# Tuning a nanobody against an anti-sigma factor antagonist

A binder must compensate for the water it strips from polar groups while fitting closely against oily ones. The largely helical site on this anti-sigma factor antagonist from Candidatus Marinimicrobia poses both problems, with leucines lying among serines and charged residues. All structures and outcomes here are computed, not measured.

Target sequence: MKYSHDQVGDTLIFRIEEHRLHTALSVEVKEKLDELLQNKEVKNLLFNLSMVKSIDSSGLSSLLFGRRLIADREGKCLIINPQPKVTSLMRIARLDTVFIIHDDEGSALKSL

Starting nanobody (VHH): EVQLVESGGGLVQAGGSLRLSCVASGIASADSPMAWYRQPPGNERDWVATIIVEWTNYADSVKGRFTVSRDNAKNTLYLQMNSLEPEDTATYYCWDLEAQIWGQGTLVTVSS

Backbone model:
């Protein structure tokens, strides 16, 4: 899977650098989050979805998985720059009630 | 082609219960995120519940009274509605995220 990550303070930035977030990639995302979040000093999680053009149920489940791990630490889980199609699907599923959406990583980091 | 058919609507007295079904026909993903919406007479379509794999979420107005579930072997989404109130009167629609389609709706009328 093409991805990158950075840590800024207690915030982990996880960037998915693939166009399709579906079954096979979703398994890899969960595995990497599990590994990276062994660091208990991480309190917040930012998913950068700027390159993601399509997402299926497994992809959404992987985002919710990361959110659950951060919620157990009383932290926030944010979605960065989802493309319009992804945003529309999230709104119909009402995931906009459980994720905070920002246009870029800078604005998201300032909100924490 | 995926089609969604809702059923189980009808007339029920306040305090009663109904179970709605949404059967997916054609080639549908067994784990596709699905949702229930409702449209009260003369009003806009309102979100009721969402199910993504094992994760469920509900509108505040129905929490504790309604339960969403699915039977993947039957390609069927359910909405168990208990303690029905006249304000629950609406046409209920199911929605499939991966197919990006709505069903035709089933009417629920709750009399006082």
């Amino acid at each position: 899977m093409k991805y990158s990550h950075d840590q800024v303070g207690d915030t982990l930035i996880f960037r998915i650098e693939e166009h399709r977030l579906h079954t096979a990639l979703s398994v890899e995302v969960k595995e990497k989050l599990d590994e990276l979040l062994q660091n208990k000093e991480v309190k917040n999680l930012l998913f950068n979805l700027s390159m993601v053009k399509s997402i299926d149920s497994s992809g959404l489940s992987s985002l919710l998985f990361g959110r659950r791990l951060i919620a157990d630490r009383e932290g926030k889980c944010l979605i960065i720059n989802p493309q319009p199609k992804v945003t529309s699907l999230m709104r119909i599923a009402r995931l906009d009630t459980v994720f905070i959406i920002h246009d870029d990583e800078g604005s998201a980091l300032k909100s924490l | 082609e995926v089609q969604l058919v809702e059923s189980g609507g009808g007339l029920v007295q306040a305090g009663g219960s109904l179970r709605l079904s949404c059967v997916a026909s054609g080639i549908a993903s067994a784990d596709s995120p699905m949702a229930w919406y409702r449209q009260p007479p003369g009003n806009e379509r309102d979100w009721v519940a969402t199910i993504i794999v094992e994760w469920t979420n509900y509108a505040d107005s129905v929490k504790g009274r309604f339960t969403v579930s699915r039977d993947n072997a039957k390609n069927t989404l359910y909405l168990q509605m208990n303690s029905l109130e006249p304000e629950d009167t609406a046409t209920y629609y199911c929605w499939d995220l991966e197919a990006q389609i709505w069903g035709q709706g089933t009417l629920v009328t709750v009399s006082s």

Numbering runs sequentially along each chain, without an antibody scheme. Every edit is made to the binder's running best, initially the starting design, which has no reliable modelled pose.

1. Is W55I tolerated without loss of affinity? Prediction: no, affinity drops. The edit replaces a broad aromatic ring in CDR2 with a smaller branched chain. Neither design docks convincingly, so no contact explains the drop.

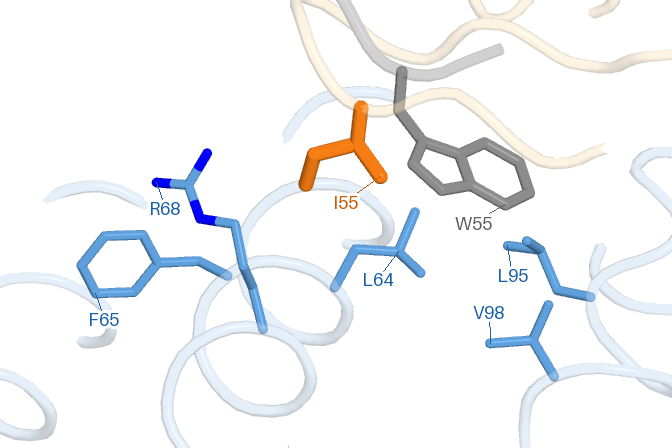
W55I near target Leu64, Leu95 and Val98, with the old side chain gray, the new one orange and target residues blue. Each close-up shows one of several predicted models, with close polar atoms joined by dashes; only those that persist from model to model count as bonds in the text.

2. What's the verdict on S32G: help, hindrance or neither? Prediction: neither, really. Glycine removes a hydroxyl from CDR1 and allows more backbone freedom, but the pose remains uncertain.

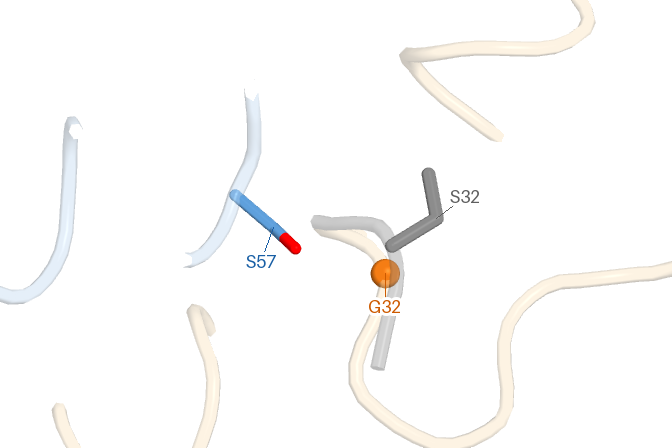
S32G with target Ser57.

3. What's the effect of P33L on binding? Prediction: strongly positive. A credible pose appears, in which CDR1's Leu33 packs against target Ala93 and hydrogen-bonds through its backbone to target Ser57. Unlike proline, leucine has a backbone NH to donate, which may help alongside its longer nonpolar side chain. This variant becomes the running best.

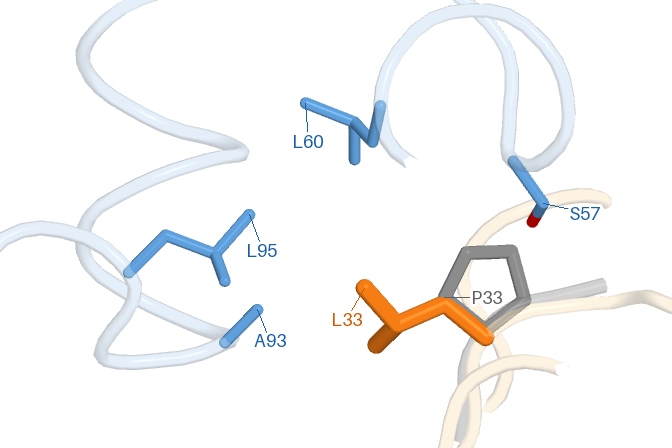
P33L with target Ser57, Leu60 and Ala93.

4. Does affinity survive W55F? Prediction: yes, about unchanged. Phenylalanine covers the same target residues as tryptophan: Leu64, Leu95 and Val98. One aromatic ring seems enough for this oily patch. The running best keeps Trp55.

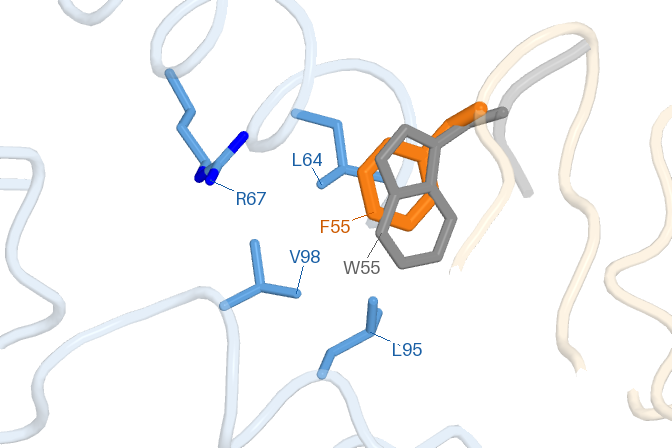
W55F with target Leu64, Leu95 and Val98.

5. Does W55Q help, hinder or do neither? Prediction: it hinders badly. Glutamine still reaches target Leu64 and meets Arg68, but leaves Leu95 and Val98. A polar amide is probably a poor cover for the patch that either aromatic side chain spans.

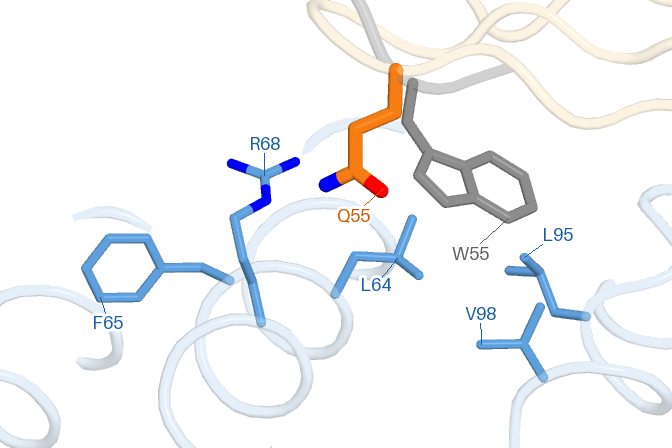
W55Q with target Leu64, Arg68, Leu95 and Val98.

6. How does I52Y affect binding? Prediction: negatively. In CDR2, Ile52 rests against target Ser57, Leu60 and Ser61. Tyrosine keeps the serines but loses Leu60, suggesting that its ring fits this space poorly. A new contact between binder Gln100 and target Leu89 does not make up the difference.

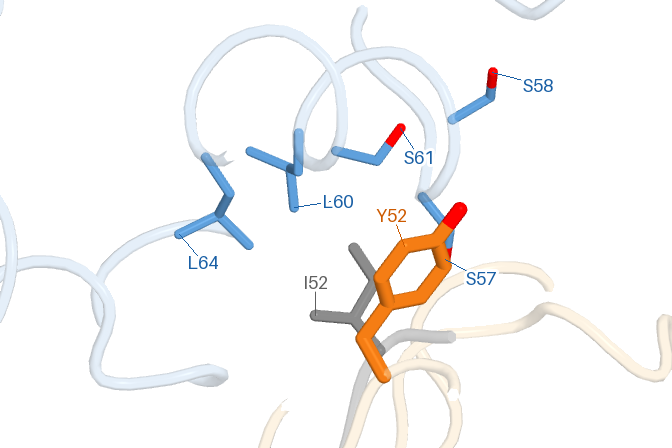
I52Y with target Ser57, Leu60 and Ser61.

7. Is V53E tolerated? Prediction: yes, and affinity even improves. Valine in CDR2 only grazes target Ser61, whereas glutamate hydrogen-bonds to it. Giving that hydroxyl a polar partner is the likely benefit. The running best now carries P33L+V53E.

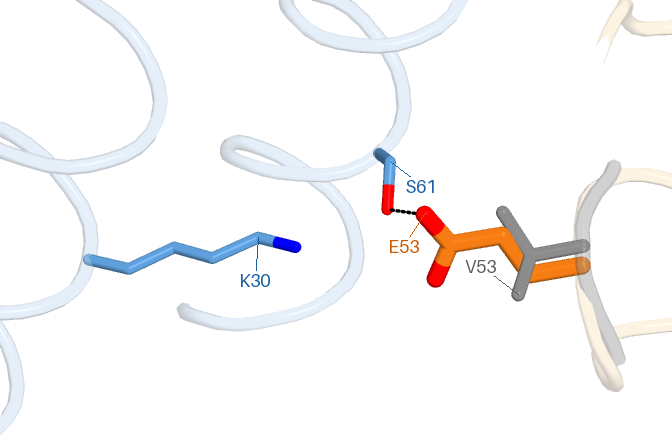
V53E with target Lys30 and Ser61.

8. Is N57L a help, a hindrance or neither? Prediction: neither. CDR2 gives up Asn57's hydrogen bond to target Thr97 for glancing contacts with Ala93, Arg94, Leu95, Thr97 and Val98. Binder Trp55 trades target Leu95 and Val98 for Arg68, while binder Glu53 settles against Ser61. The shifts apparently balance, and Asn57 stays.

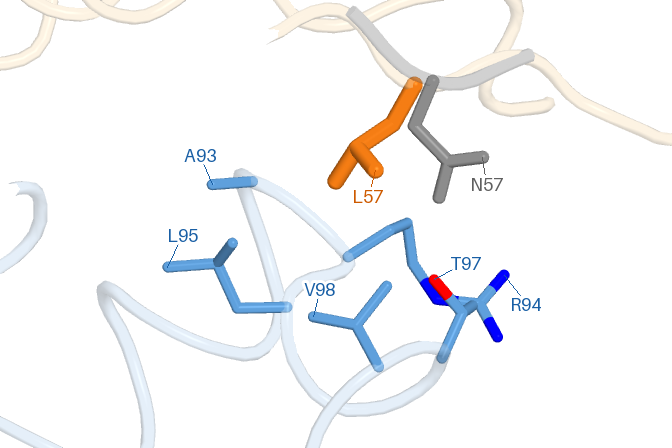
N57L with target Arg94, Thr97 and Val98.

9. What does S32R do to binding? Prediction: neutral. Arginine, like serine, merely brushes target Ser57. Its added length and charge find no new partner, so this CDR1 position seems peripheral.

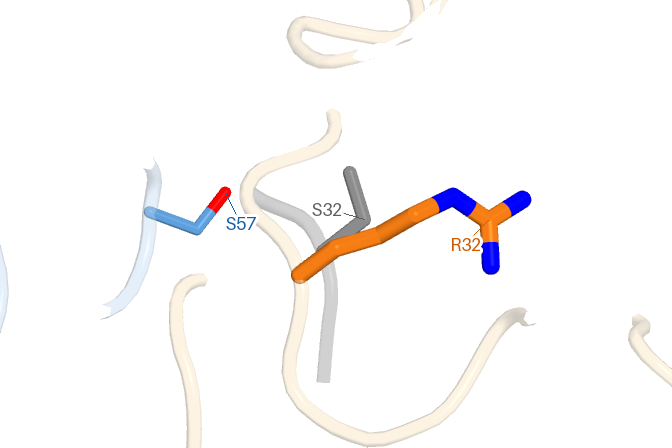
S32R with target Ser57.

10. Can L33K be made without losing affinity? Prediction: no, the loss is large. Lysine hydrogen-bonds to target Ser57 and presses against it, but leucine's contact with Ala93 disappears. Binder Leu97 also leaves target Asp56, although Glu53 gains packing with Ser61. A charged side chain appears to be a poor substitute for nonpolar packing here.

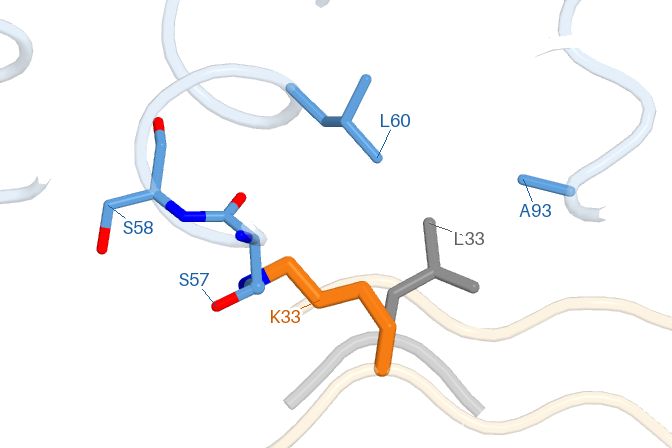
L33K with target Ser57 and Ala93.

11. What's the verdict on E53M? Prediction: a hindrance. Methionine has similar reach to glutamate, yet only skims target Ser61 and forms no hydrogen bond. Together with the valine result, this suggests that polarity matters more than length at this position.

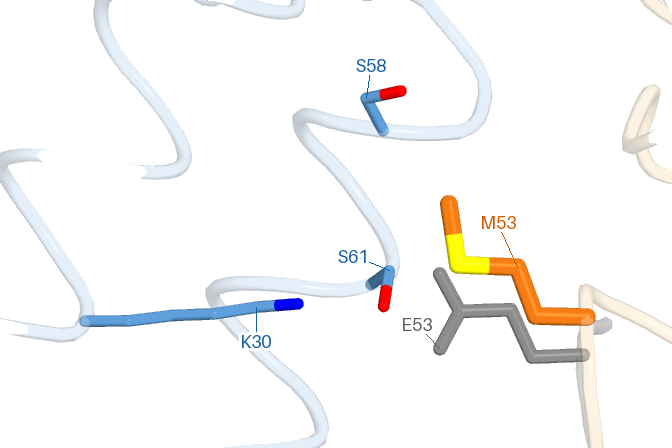
E53M with target Lys30 and Ser61.

12. What's the effect of S32Y on binding? Prediction: negative. Tyrosine makes the same faint contact with target Ser57, but CDR3's Glu98 loses its hydrogen bonds to that serine's side chain and backbone. Glu98 also escapes the like charge of target Asp56, and binder Ile52, Glu53 and Leu97 gain packing, without rescuing the variant. Since arginine is tolerated, the rigid ring may be more disruptive than size alone.

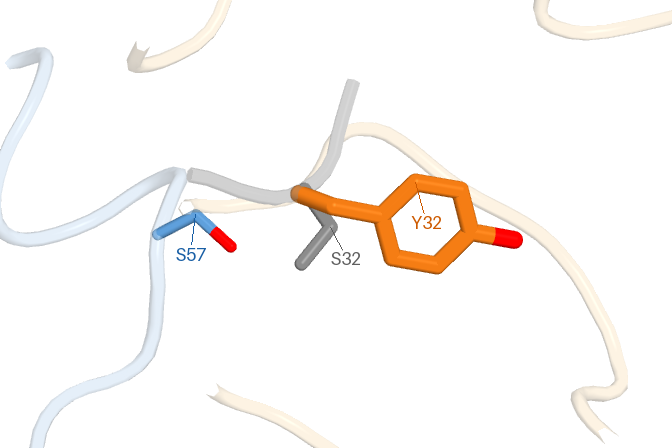
S32Y with target Ser57.

13. Is D31S tolerated without loss of affinity? Prediction: no, affinity falls sharply. Asp31 in CDR1 hardly meets target Ser57, and serine makes no lasting contact. Elsewhere, however, binder Leu33 loses Ser57 and Ala93 and meets Leu89 instead, while framework Tyr37 loses its hydrogen bond to the backbone of target Ile92. Binder Ile52 and Glu53 gain some packing. Asp31 may support the loop's shape, though its own contacts cannot explain the result.

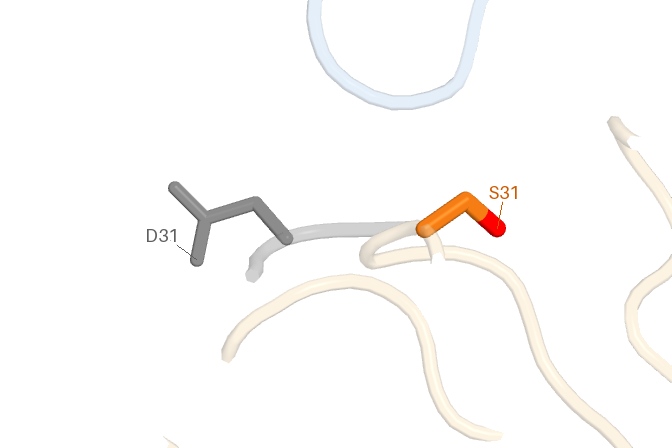
D31S, with the old binder laid onto the new pose and no target residue close enough to draw.

14. Does L97T help, hinder or do neither? Prediction: it hinders greatly. Leu97 in CDR3 bridges target Asp56 and Leu89, while the shorter threonine reaches only Leu89. Binder Glu98 loses its hydrogen bonds to target Ser57, and binder Ile52 slips off that serine, despite new packing by Ile52 and Glu53. Leucine's reach probably helps seat the neighbouring contacts.

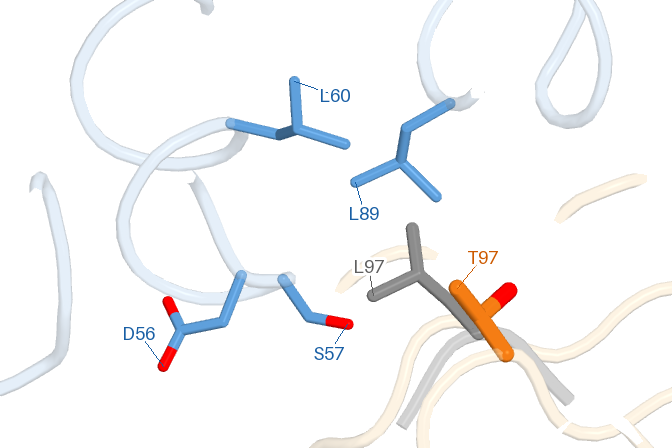
L97T with target Asp56, Ser57 and Leu89.

15. How does I52L affect binding? Prediction: positively. Leucine keeps all of isoleucine's target partners, Ser57, Leu60 and Ser61, and binder Gln100 gains target Leu89. That gain also accompanies tyrosine, so it is unlikely to be the whole explanation. Moving the branch one carbon outward may give a better fit while preserving the Leu60 contact. I52L joins the running best.

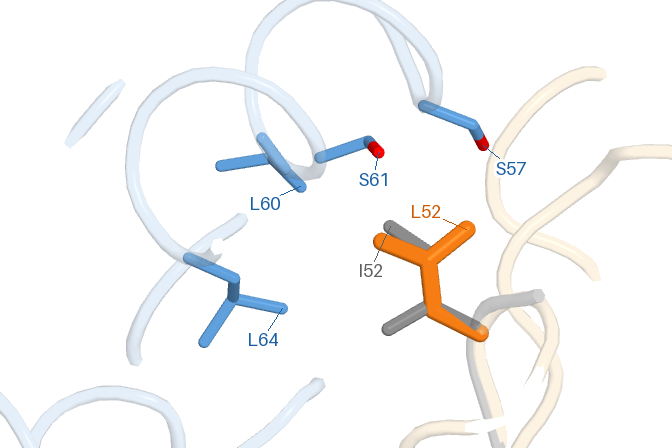
I52L with target Ser57, Leu60 and Ser61.

16. With Leu52 in place, is W55F tolerated? Prediction: yes, with affinity about unchanged. Either ring again covers target Leu64, Leu95 and Val98. Binder Glu98 gains packing against target Ser57, while binder Thr50 and Gln100 lose theirs against Ala93 and Leu89. Trp55 is retained.

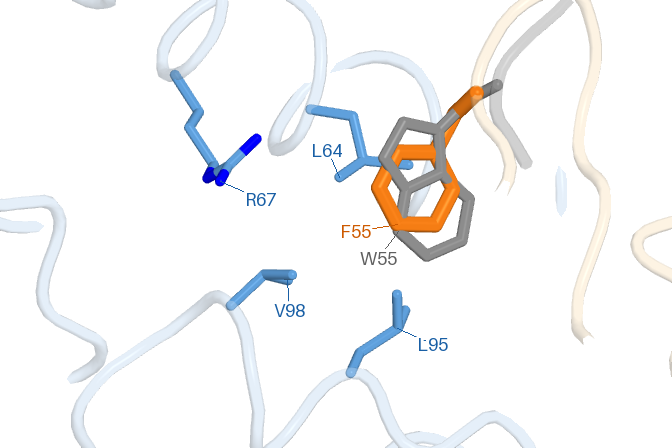
W55F with target Leu64, Leu95 and Val98.

17. On the same background, is N57L a help, a hindrance or neither? Prediction: neither, really. Leucine exchanges the hydrogen bond to target Thr97 for packing against Arg94 and Val98. This spot offers both polar and nonpolar surfaces, and the trade looks even. Asn57 remains.

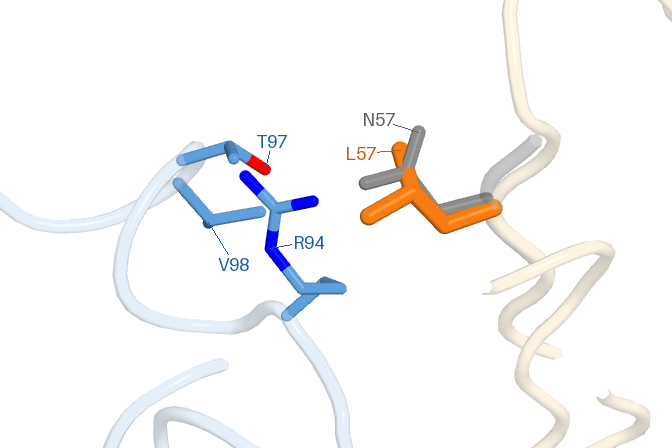
N57L with target Arg94, Thr97 and Val98.

The best design overall carries P33L+I52L+V53E. It is predicted to bind far better than the starting nanobody, with a confidently modelled interface.

Final sequence: EVQLVESGGGLVQAGGSLRLSCVASGIASADSLMAWYRQPPGNERDWVATILEEWTNYADSVKGRFTVSRDNAKNTLYLQMNSLEPEDTATYYCWDLEAQIWGQGTLVTVSS

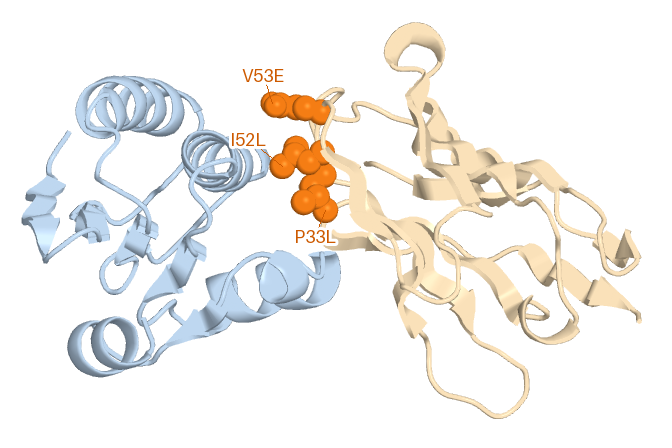
The final complex, with the target pale blue, the binder pale orange and side chains that differ from the start as orange spheres.

So what does this target want? The predictions favor nonpolar side chains of particular shapes: leucine at binder position 33 against target Ala93, leucine at 52 against Leu60, leucine at 97 across Asp56 and Leu89, and tryptophan or phenylalanine at 55 over Leu64, Leu95 and Val98. They also favor hydrogen bonds to the target's serines, with binder Glu53 serving Ser61, and Glu98 and the Leu33 backbone serving Ser57. Position 57 of the binder accepts asparagine or leucine.

Other binder residues complete the modelled interface but were never edited. Tyr37 and Thr50 hydrogen-bond to the target backbone at Ile92 and Ala93, Trp47 lies against Arg94, and Trp95 and Gln100 meet Leu89.

The predictions argue against proline or lysine at binder position 33, tyrosine at 32 or 52, valine or methionine at 53, threonine at 97, and glutamine or, less certainly, isoleucine at 55. They also favor keeping Asp31, however little of the target it touches.